User: A glutamate sits on one helix of a bacterial HMA domain-containing protein, with three antibody side chains gathered around it. What should I know before exploring mutations at this site?
The target: MTGTIQYAVPGMHCGHCERAVKEELAAVAGVSAVDVDLETKLVTVSGDALDDRPLRAAIEAAGYDAA
The starting Fv: VH: EVQLQQSGPELVKPGASVKISCKASGYTFTKHAMNWVKQSHGKNLEWIGLILPKLDYTRYNQKFKGKATLTVDKSSRTAYMELLSLTSEDSAVYYCARGRRTLSGGGVWGAGTTVTVSS VL: DIQMTQTTSSLSASLGDRVTISCRASQDIDEILHWYQQKPDGTVNLLIFYADELESGVPSRFSGSGSGTDYSLTISNLEQEDIATYFCQQGNSQPPTFGGGTKLEIK

Structure prediction before any mutation:
Amino acid sequence: MTGTIQYAVPGMHCGHCERAVKEELAAVAGVSAVDVDLETKLVTVSGDALDDRPLRAAIEAAGYDAA
Amino acid sequence: EVQLQQSGPELVKPGASVKISCKASGYTFTKHAMNWVKQSHGKNLEWIGLILPKLDYTRYNQKFKGKATLTVDKSSRTAYMELLSLTSEDSAVYYCARGRRTLSGGGVWGAGTTVTVSS
Amino acid sequence: DIQMTQTTSSLSASLGDRVTISCRASQDIDEILHWYQQKPDGTVNLLIFYADELESGVPSRFSGSGSGTDYSLTISNLEQEDIATYFCQQGNSQPPTFGGGTKLEIK
């Protein structure tokens, strides 16, 4: 039911980038938490019934590619 | 150069529905969500929902589920919002807004469409 | 839902003044806070995003600050064209929510 998905976002370099990614991912249904690690460039999404397609679209909408 | 052109004012009867449009230009329509915002009494702003054309993905404010339906026509780069079962509470100005890059937020706004439910 | 409060609904100031408009969130919004200007004709413009970033084309007399639950918009050297209503909006939690607006008038 509750799950976690991780994305590598190698182009993400600053705190404002982090906020953009967090805001975009929070708009996706089922997302309850987003953790961004600027050192590893990993974005961890926690939630219920998470769907990879809109999550990747949210990262793209923030200006990045998910690896 | 991003522009959002909204359809003109609507005067409608209680119980009817209305469909308003937002024609986009100056950007890749499919890559950005279109947001819709209601403004009541010239002041109170409420987010209605969004649609991402690439996926036909929609997200609604729970308050507007059953009231608003968001769609797009990719070929004409136009977003639509249909409001159902209109009452006087639905009389407002409705904005479409595109986020800066985003599913949410409003970097560019249309001029607004006034909907008046006949008194 | 996160409630956004702008306690000052209306503000009068003189040309050339510095004004500060406040916005408080009911919980921490991690600086995911945006400011909009709505002109009297209904035109809405984004001024500030992520609390302190100035949108392209917006005059430098506009600035934003804050963290946690408390945020502000500052307009220095007030000009006639700044007559508008100013709204804050949080994007930290769904649904995005707006403050009630602060109407700025020039006396």
């Amino acid at each position: 039911m509750t799950g976690t998905i991780q994305y590598a976002v190698p182009g993400m370099h600053c705190g404002h980038c982090e906020r953009a990614v967090k805001e975009e991912l929070a708009a996706v249904a089922g997302v309850s938490a987003v953790d961004v690690d600027l050192e590893t460039k990993l974005v961890t999404v926690s939630g219920d019934a998470l769907d990879d397609r809109p999550l990747r679209a949210a990262i793209e909408a923030a200006g990045y590619d998910a690896a | 150069e991003v522009q959002l052109q909204q359809s003109g004012p609507e005067l409608v009867k209680p119980g009817a529905s209305v469909k308003i449009s937002c024609k986009a230009s100056g950007y890749t329509f499919t890559k950005h969500a279109m947001n819709w915002v209601k403004q009541s009494h010239g002041k109170n702003l409420e987010w209605i929902g969004l649609i991402l054309p690439k996926l036909d993905y929609t997200r609604y404010n729970q308050k507007f589920k059953g009231k608003a339906t968001l769609t797009v026509d990719k070929s004409s780069r136009t977003a639509y919002m249909e409001l159902l079962s209109l009452t006087s509470e639905d009389s407002a100005v409705y904005y479409c807004a595109r986020g800066r890059r985003t599913l949410s937020g409003g970097g560019v706004w249309g001029a607004g469409t006034t909907v008046t439910v006949s008194s | 839902d996160i409630q956004m409060t702008q306690t000052t609904s209306s503000l009068s100031a003189s040309l050339g003044d510095r004004v500060t408009i406040s916005c408080r969130a009911s919980q921490d919004i991690d600086e995911i806070l945006h400011w909009y200007q709505q002109k009297p004709d209904g035109t809405v413009n984004l001024l500030i995003f992520y609390a302190d970033e100035l949108e392209s084309g917006v005059p430098s007399r506009f600035s934003g600050s804050g963290s946690g639950t408390d945020y502000s918009l500052t307009i220095s050297n007030l000009e006639q064209e700044d007559i508008a209503t100013y709204f804050c909006q949080q994007g930290n939690s769904q649904p995005p929510t707006f403050g009630g607006g602060t109407k700025l008038e020039i006396k």

Advisor: That residue is target Glu23, part of a mostly helical site. HC and LC mark the antibody's heavy and light chains, numbered sequentially along each. Every design is compared with the incumbent, the best so far. All structures and outcomes here are computed predictions, untested by experiment.

User: LC Tyr50, in CDR-L2, lies against target Arg19, Ala20 and Glu23 and hydrogen-bonds to Glu23. Would LC Tyr50 to Arg mature affinity?

Advisor: No, predicted affinity erodes sharply, and no reliable binding mode emerges. Arginine probably cannot replace the ring's flat surface and may repel target Arg19.

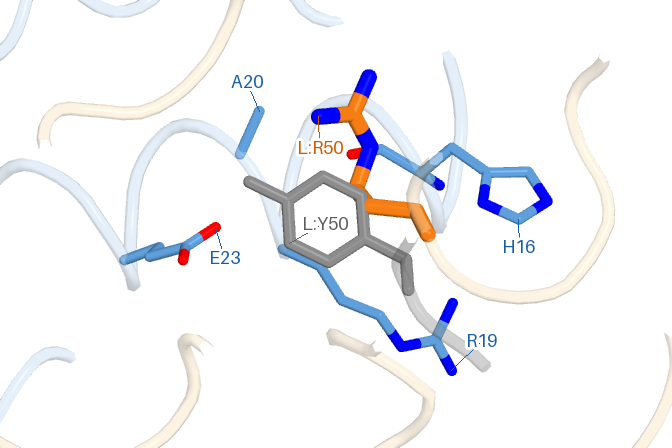
LC Tyr50 to Arg beside target His16, Arg19, Ala20 and Glu23, with the old side chain gray, the new orange and the target blue. Dashes in these pictures mark polar contacts in a single prediction; some don't hold up in repeat predictions, and the text doesn't count them.

User: HC Leu55, in CDR-H2, rests on target Arg53 and Pro54. Any benefit from HC Leu55 to Ile?

Advisor: Yes, a predicted benefit, making this the incumbent. Isoleucine keeps both contacts and adds target Ala57, while HC Arg101 reaches target Gly63. Branching nearer the backbone seems to fit this helix better.

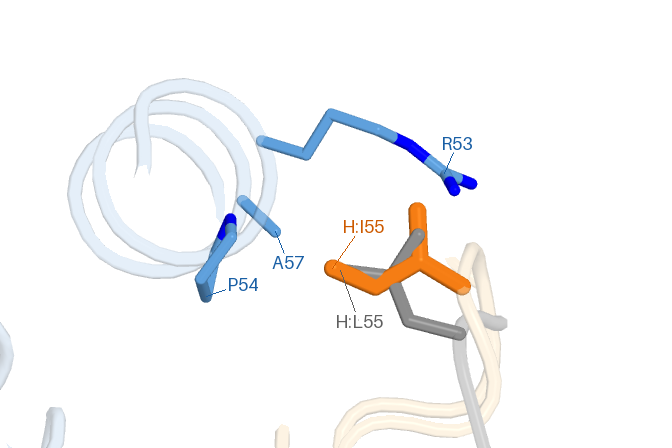
HC Leu55 to Ile beside target Arg53, Pro54 and Ala57.

User: HC Arg100, in CDR-H3, only grazes target Glu24 and Ala61. How would HC Arg100 to Lys change engagement?

Advisor: Predicted engagement is essentially unchanged, so arginine stays. Lysine keeps the charge and is equally peripheral, which may explain the tolerance.

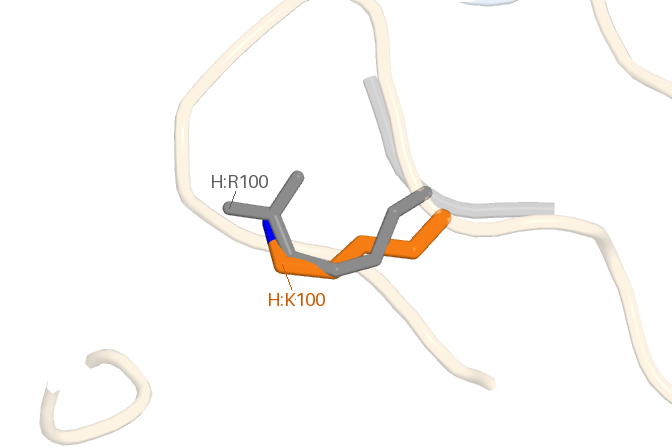
HC Arg100 to Lys, with no target residue near enough to draw.

User: LC Gly91, in CDR-L3, just brushes target Glu23. Your verdict on LC Gly91 to Ala: tighter, looser or the same?

Advisor: Looser, in the model. Alanine makes fuller contact with Glu23, so the contacts don't explain it. The methyl may crowd the glutamate or constrain the loop.

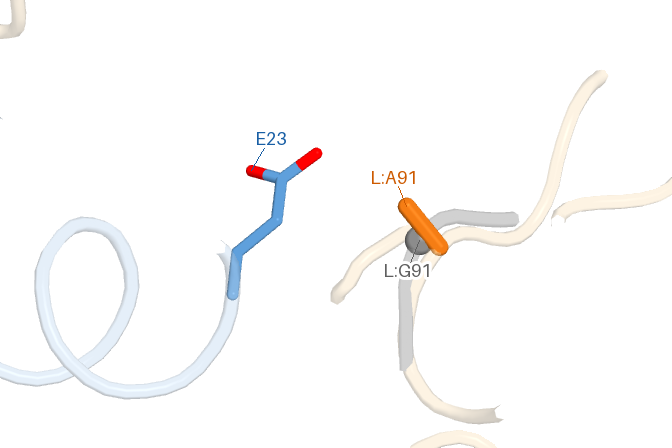
LC Gly91 to Ala beside target Glu23.

User: HC Ile55 covers target Arg53, Pro54 and Ala57, and LC Asn92 skims target Ala26. Claim: HC Ile55 to Leu with LC Asn92 to Thr binds about as well as the incumbent. True or false?

Advisor: False; it is predicted to bind worse. Leucine gives up Ala57, and threonine stays marginal. That fits the earlier preference for isoleucine, though threonine's share is unknown.

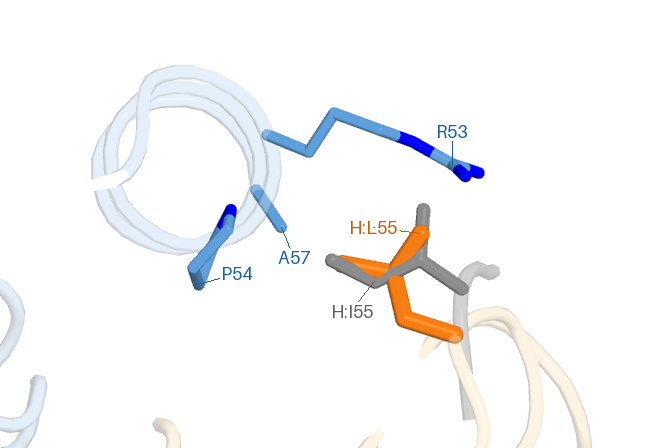
HC Ile55 to Leu beside target Arg53, Pro54 and Ala57.

User: HC Leu52, in CDR-H2, touches target Ala57. Does binding survive HC Leu52 to Tyr intact?

Advisor: Yes, and it improves in the prediction, giving a new incumbent. Tyrosine spans target Ala57, Ala58 and Ala61 and hydrogen-bonds to target Glu24's side chain and backbone. CDR-H3 also gains contacts with target Glu60, Ala62 and Tyr64. The small alanines plausibly leave room for a ring.

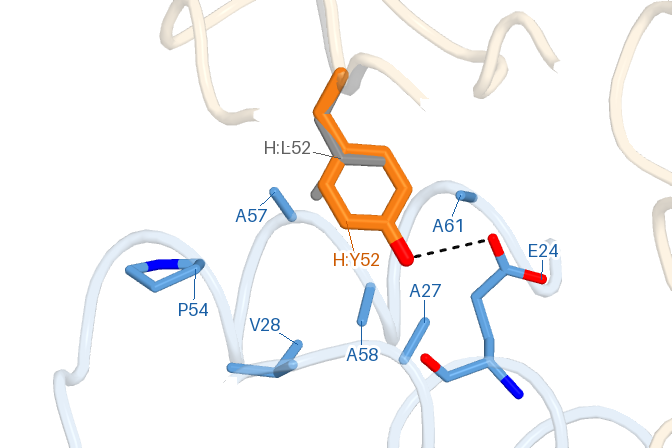
HC Leu52 to Tyr beside target Glu24, Ala57, Ala58 and Ala61.

User: HC Tyr57 lies on target Val28 and Pro54 and bonds to Ala29's backbone. HC Arg101 bonds to target Glu60's backbone and touches Ala61 and Gly63. Would HC Tyr57 to Leu plus HC Arg101 to Tyr mature affinity?

Advisor: No, computed affinity falls steeply. Leucine retains only Pro54, the new tyrosine shifts to target Ala20, Glu24 and Ala62, and HC Tyr52 loses its Glu24 bonds. Both mutations remove a backbone anchor, so either could be responsible.

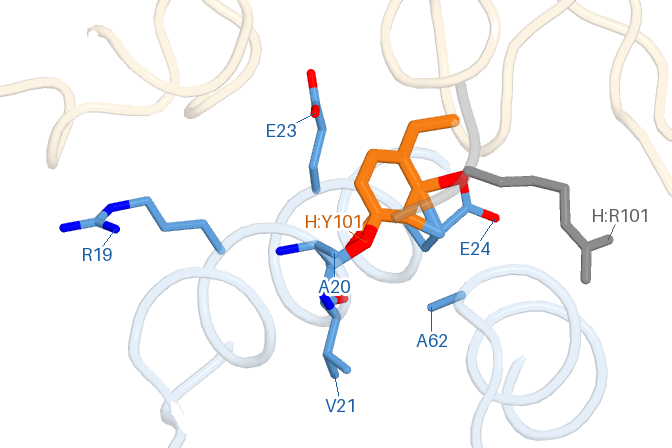
HC Arg101 to Tyr near target Ala20, Glu24 and Ala62, with the old binder laid onto the new pose.

User: HC Thr102 bonds to target Ala62's backbone and leans on Tyr64, while HC Ile55 holds its patch around target Pro54. Any benefit from HC Ile55 to Thr with HC Thr102 to Ser?

Advisor: None; the pair is a large predicted liability. HC Thr55 has only a backbone hydrogen bond to target Arg53. Serine bonds to Ala62 and Tyr64 but no longer packs against the ring. Lost nonpolar contact is the likely cost, at either position or both.

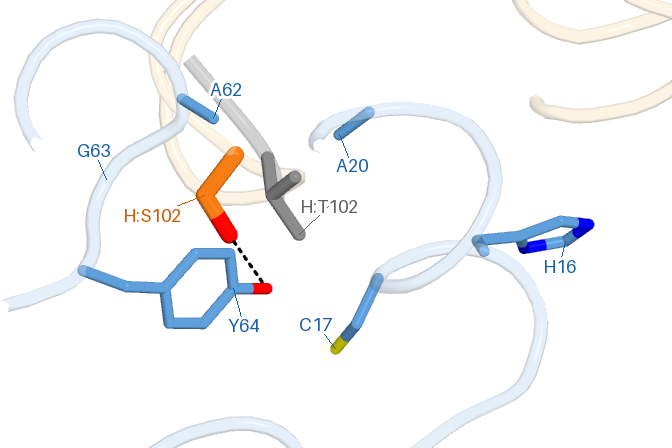
HC Thr102 to Ser beside target Ala62, Gly63 and Tyr64.

User: LC Glu31, in CDR-L1, lies along target Arg19 and forms a salt bridge with it. How would LC Glu31 to Gln change engagement?

Advisor: Modelled engagement stays about level, and glutamate is retained. Glutamine keeps the packing and hydrogen-bonds to Arg19, so the charge appears dispensable.

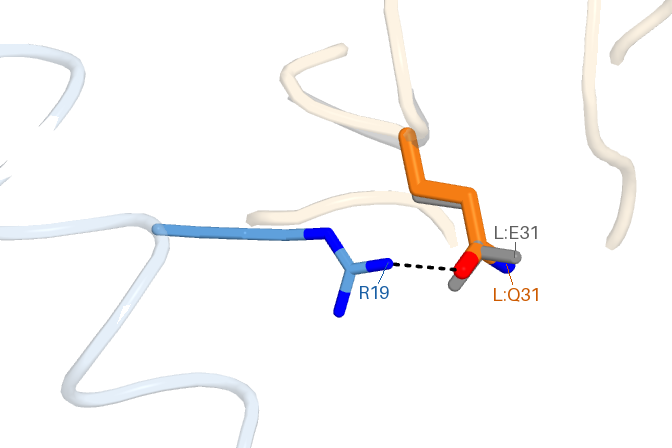
LC Glu31 to Gln beside target Arg19.

User: LC Asp30 now meets target Arg19 through a salt bridge and a backbone hydrogen bond. LC Pro96, in CDR-L3, has no lasting contact. Tighter, looser or the same for LC Asp30 to Glu with LC Pro96 to Arg?

Advisor: Tighter, as predicted by the model, and both mutations enter the incumbent. The longer glutamate pairs with target Lys22 instead, and arginine forms a salt bridge with target Glu24. Matching charges plausibly helps, but this design cannot apportion the credit.

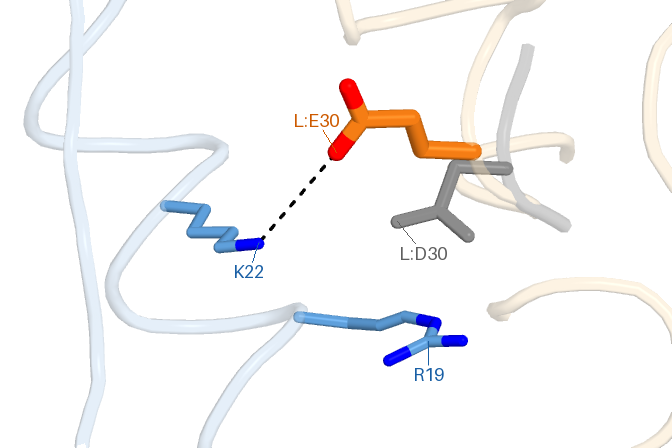
LC Asp30 to Glu beside target Arg19 and Lys22.

User: HC Ala33, in CDR-H1, sits at the fringe of target Glu24 and Ala61. Claim: HC Ala33 to Leu binds about equally well. True or false?

Advisor: False; expected binding is worse. Leucine gains nothing, and HC Tyr52 loses its Ala61 contact and its bond to Glu24's side chain. The extra bulk probably displaces that ring.

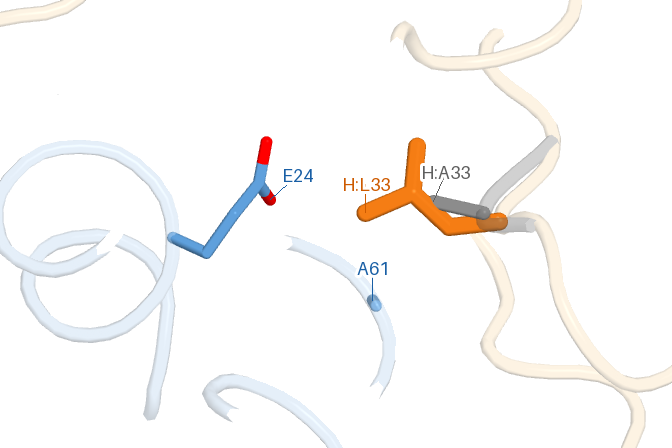
HC Ala33 to Leu beside target Glu24 and Ala61.

User: HC Tyr52 bonds to target Glu24 and covers Ala57, Ala58 and Ala61. Does binding survive HC Tyr52 to Phe?

Advisor: Yes, predicted binding is about intact, though tyrosine stays. Phenylalanine loses both hydrogen bonds but covers all three alanines, suggesting that the ring matters more than the hydroxyl.

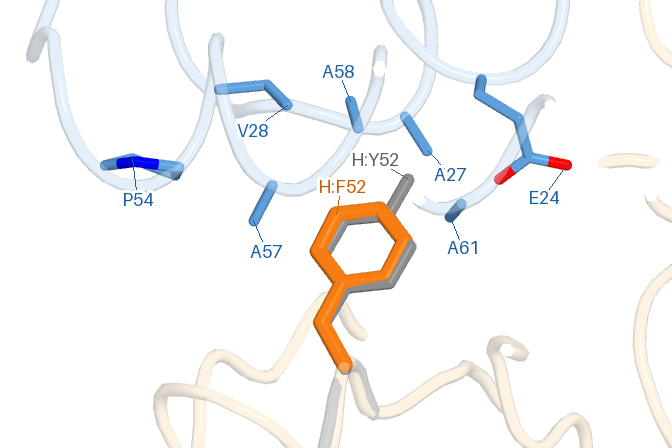
HC Tyr52 to Phe beside target Glu24, Ala57, Ala58 and Ala61.

User: LC Arg96 pairs with target Glu24. Would LC Arg96 to Tyr be affinity-maturing?

Advisor: No, modelled affinity drops severely. The salt bridge goes, tyrosine only grazes target Glu23 and Ala27, and HC Arg59 and HC Arg101 each lose a bond to the target backbone. Since proline was workable here, the bulky ring probably does harm beyond removing the charge.

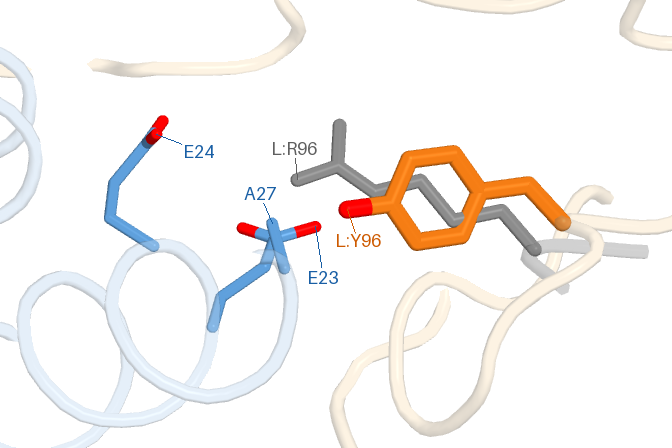
LC Arg96 to Tyr beside target Glu23, Glu24 and Ala27.

User: HC Arg101 still reaches target Glu60's backbone, Ala61 and Gly63. Any benefit from HC Arg101 to Leu?

Advisor: None; it is a predicted liability. Leucine finds no stable contact, HC Thr102 loses bonds to target Ala62 and Tyr64, and LC Arg96 loses its salt bridge. Arginine's long, polar side chain seems to steady this region.

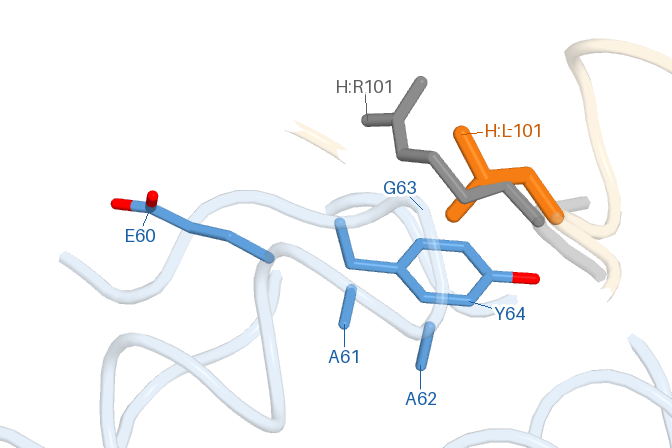
HC Arg101 to Leu beside target Glu60, Ala61 and Gly63.

User: LC Tyr50 now covers target His16, Arg19, Ala20 and Glu23, still bonding to Glu23. LC Gly91 brushes target Glu23 and Ala26. How would LC Tyr50 to Thr with LC Gly91 to Trp change engagement?

Advisor: Predicted engagement weakens greatly, with no dependable placement on the target. Either mutation could be responsible: one removes a broad ring, and the other adds bulk where even alanine is disfavored.

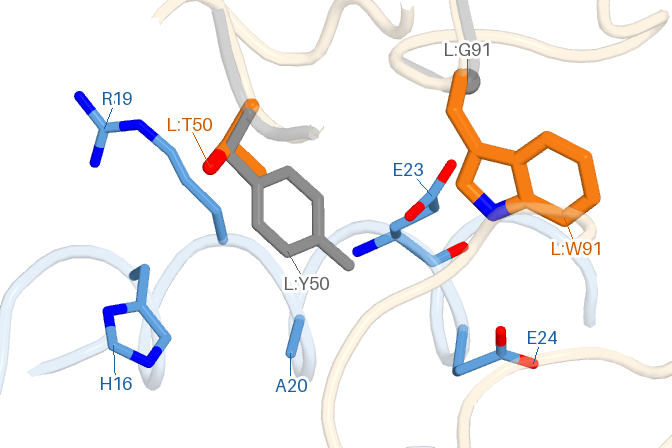
LC Tyr50 to Thr and LC Gly91 to Trp, laid onto the earlier pose near target Arg19, Ala20 and Glu23.

User: HC Tyr57 holds target Val28, Ala29 and Pro54, and LC Glu31 pairs with target Arg19. Your verdict on HC Tyr57 to Asp plus LC Glu31 to Phe?

Advisor: Much looser, by prediction. Aspartate scarcely reaches Pro54, and phenylalanine lies on Arg19 without a salt bridge. Because LC position 31 tolerates losing its charge, I suspect the missing tyrosine, but neither mutation is isolated.

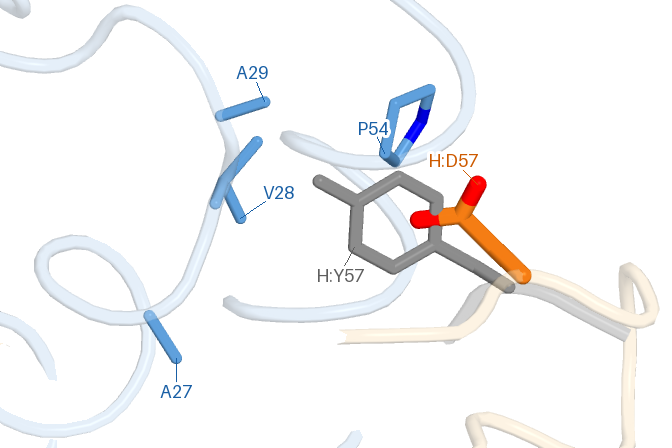
HC Tyr57 to Asp beside target Val28, Ala29 and Pro54.

User: LC Glu30 forms a salt bridge with target Lys22. Claim: LC Glu30 to Gln and the incumbent bind about equally. True or false?

Advisor: True, in the prediction, so the incumbent stands. Glutamine hydrogen-bonds to Lys22, and a neutral polar partner apparently suffices.

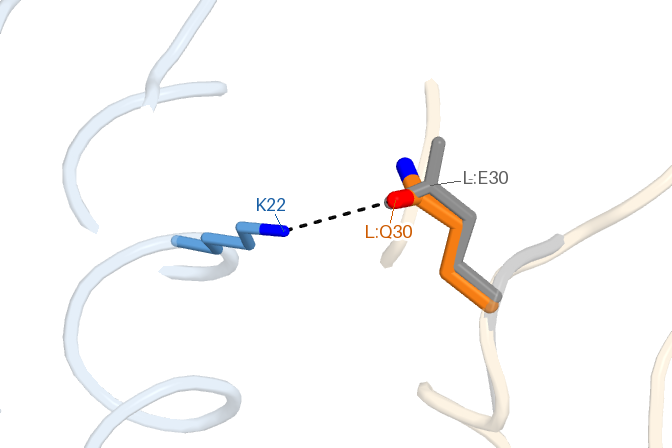
LC Glu30 to Gln beside target Lys22.

User: Which design comes out best, and what does this target want?

Advisor: The best carries HC Leu52 to Tyr, HC Leu55 to Ile, LC Asp30 to Glu and LC Pro96 to Arg. It is predicted to bind far better than the start, with a confidently modelled interface.
Its sequence: VH: EVQLQQSGPELVKPGASVKISCKASGYTFTKHAMNWVKQSHGKNLEWIGLIYPKIDYTRYNQKFKGKATLTVDKSSRTAYMELLSLTSEDSAVYYCARGRRTLSGGGVWGAGTTVTVSS VL: DIQMTQTTSSLSASLGDRVTISCRASQDIEEILHWYQQKPDGTVNLLIFYADELESGVPSRFSGSGSGTDYSLTISNLEQEDIATYFCQQGNSQPRTFGGGTKLEIK

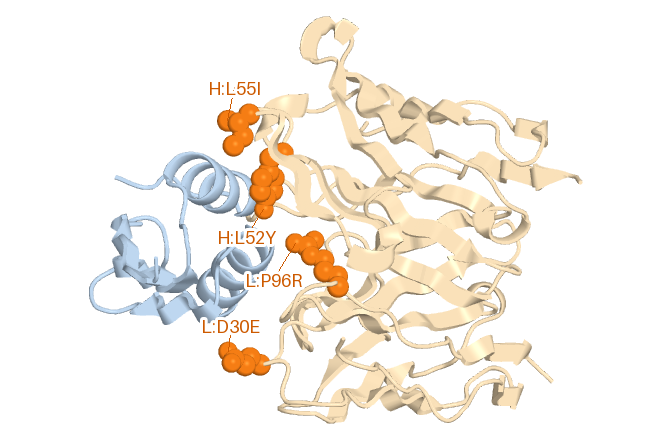
The final complex, with the target pale blue, the binder pale orange and side chains that differ from the start as orange spheres.

The predictions favor broad packing: LC Tyr50 over target Arg19, Ala20 and Glu23, an aromatic at HC 52 over target Ala57, Ala58 and Ala61, and HC Ile55 by target Pro54. They also favor keeping HC Tyr57 and HC Thr102, though these change only in paired mutations.

Arginine is preferred at HC 101, reaching target Glu60's backbone, and at LC 96, facing target Glu24. At LC 30 and LC 31, opposite target Lys22 and Arg19, either glutamate or glutamine serves. The predictions argue against enlarging HC Ala33 or LC Gly91, putting a ring at LC 96, or trading packed side chains for small polar ones.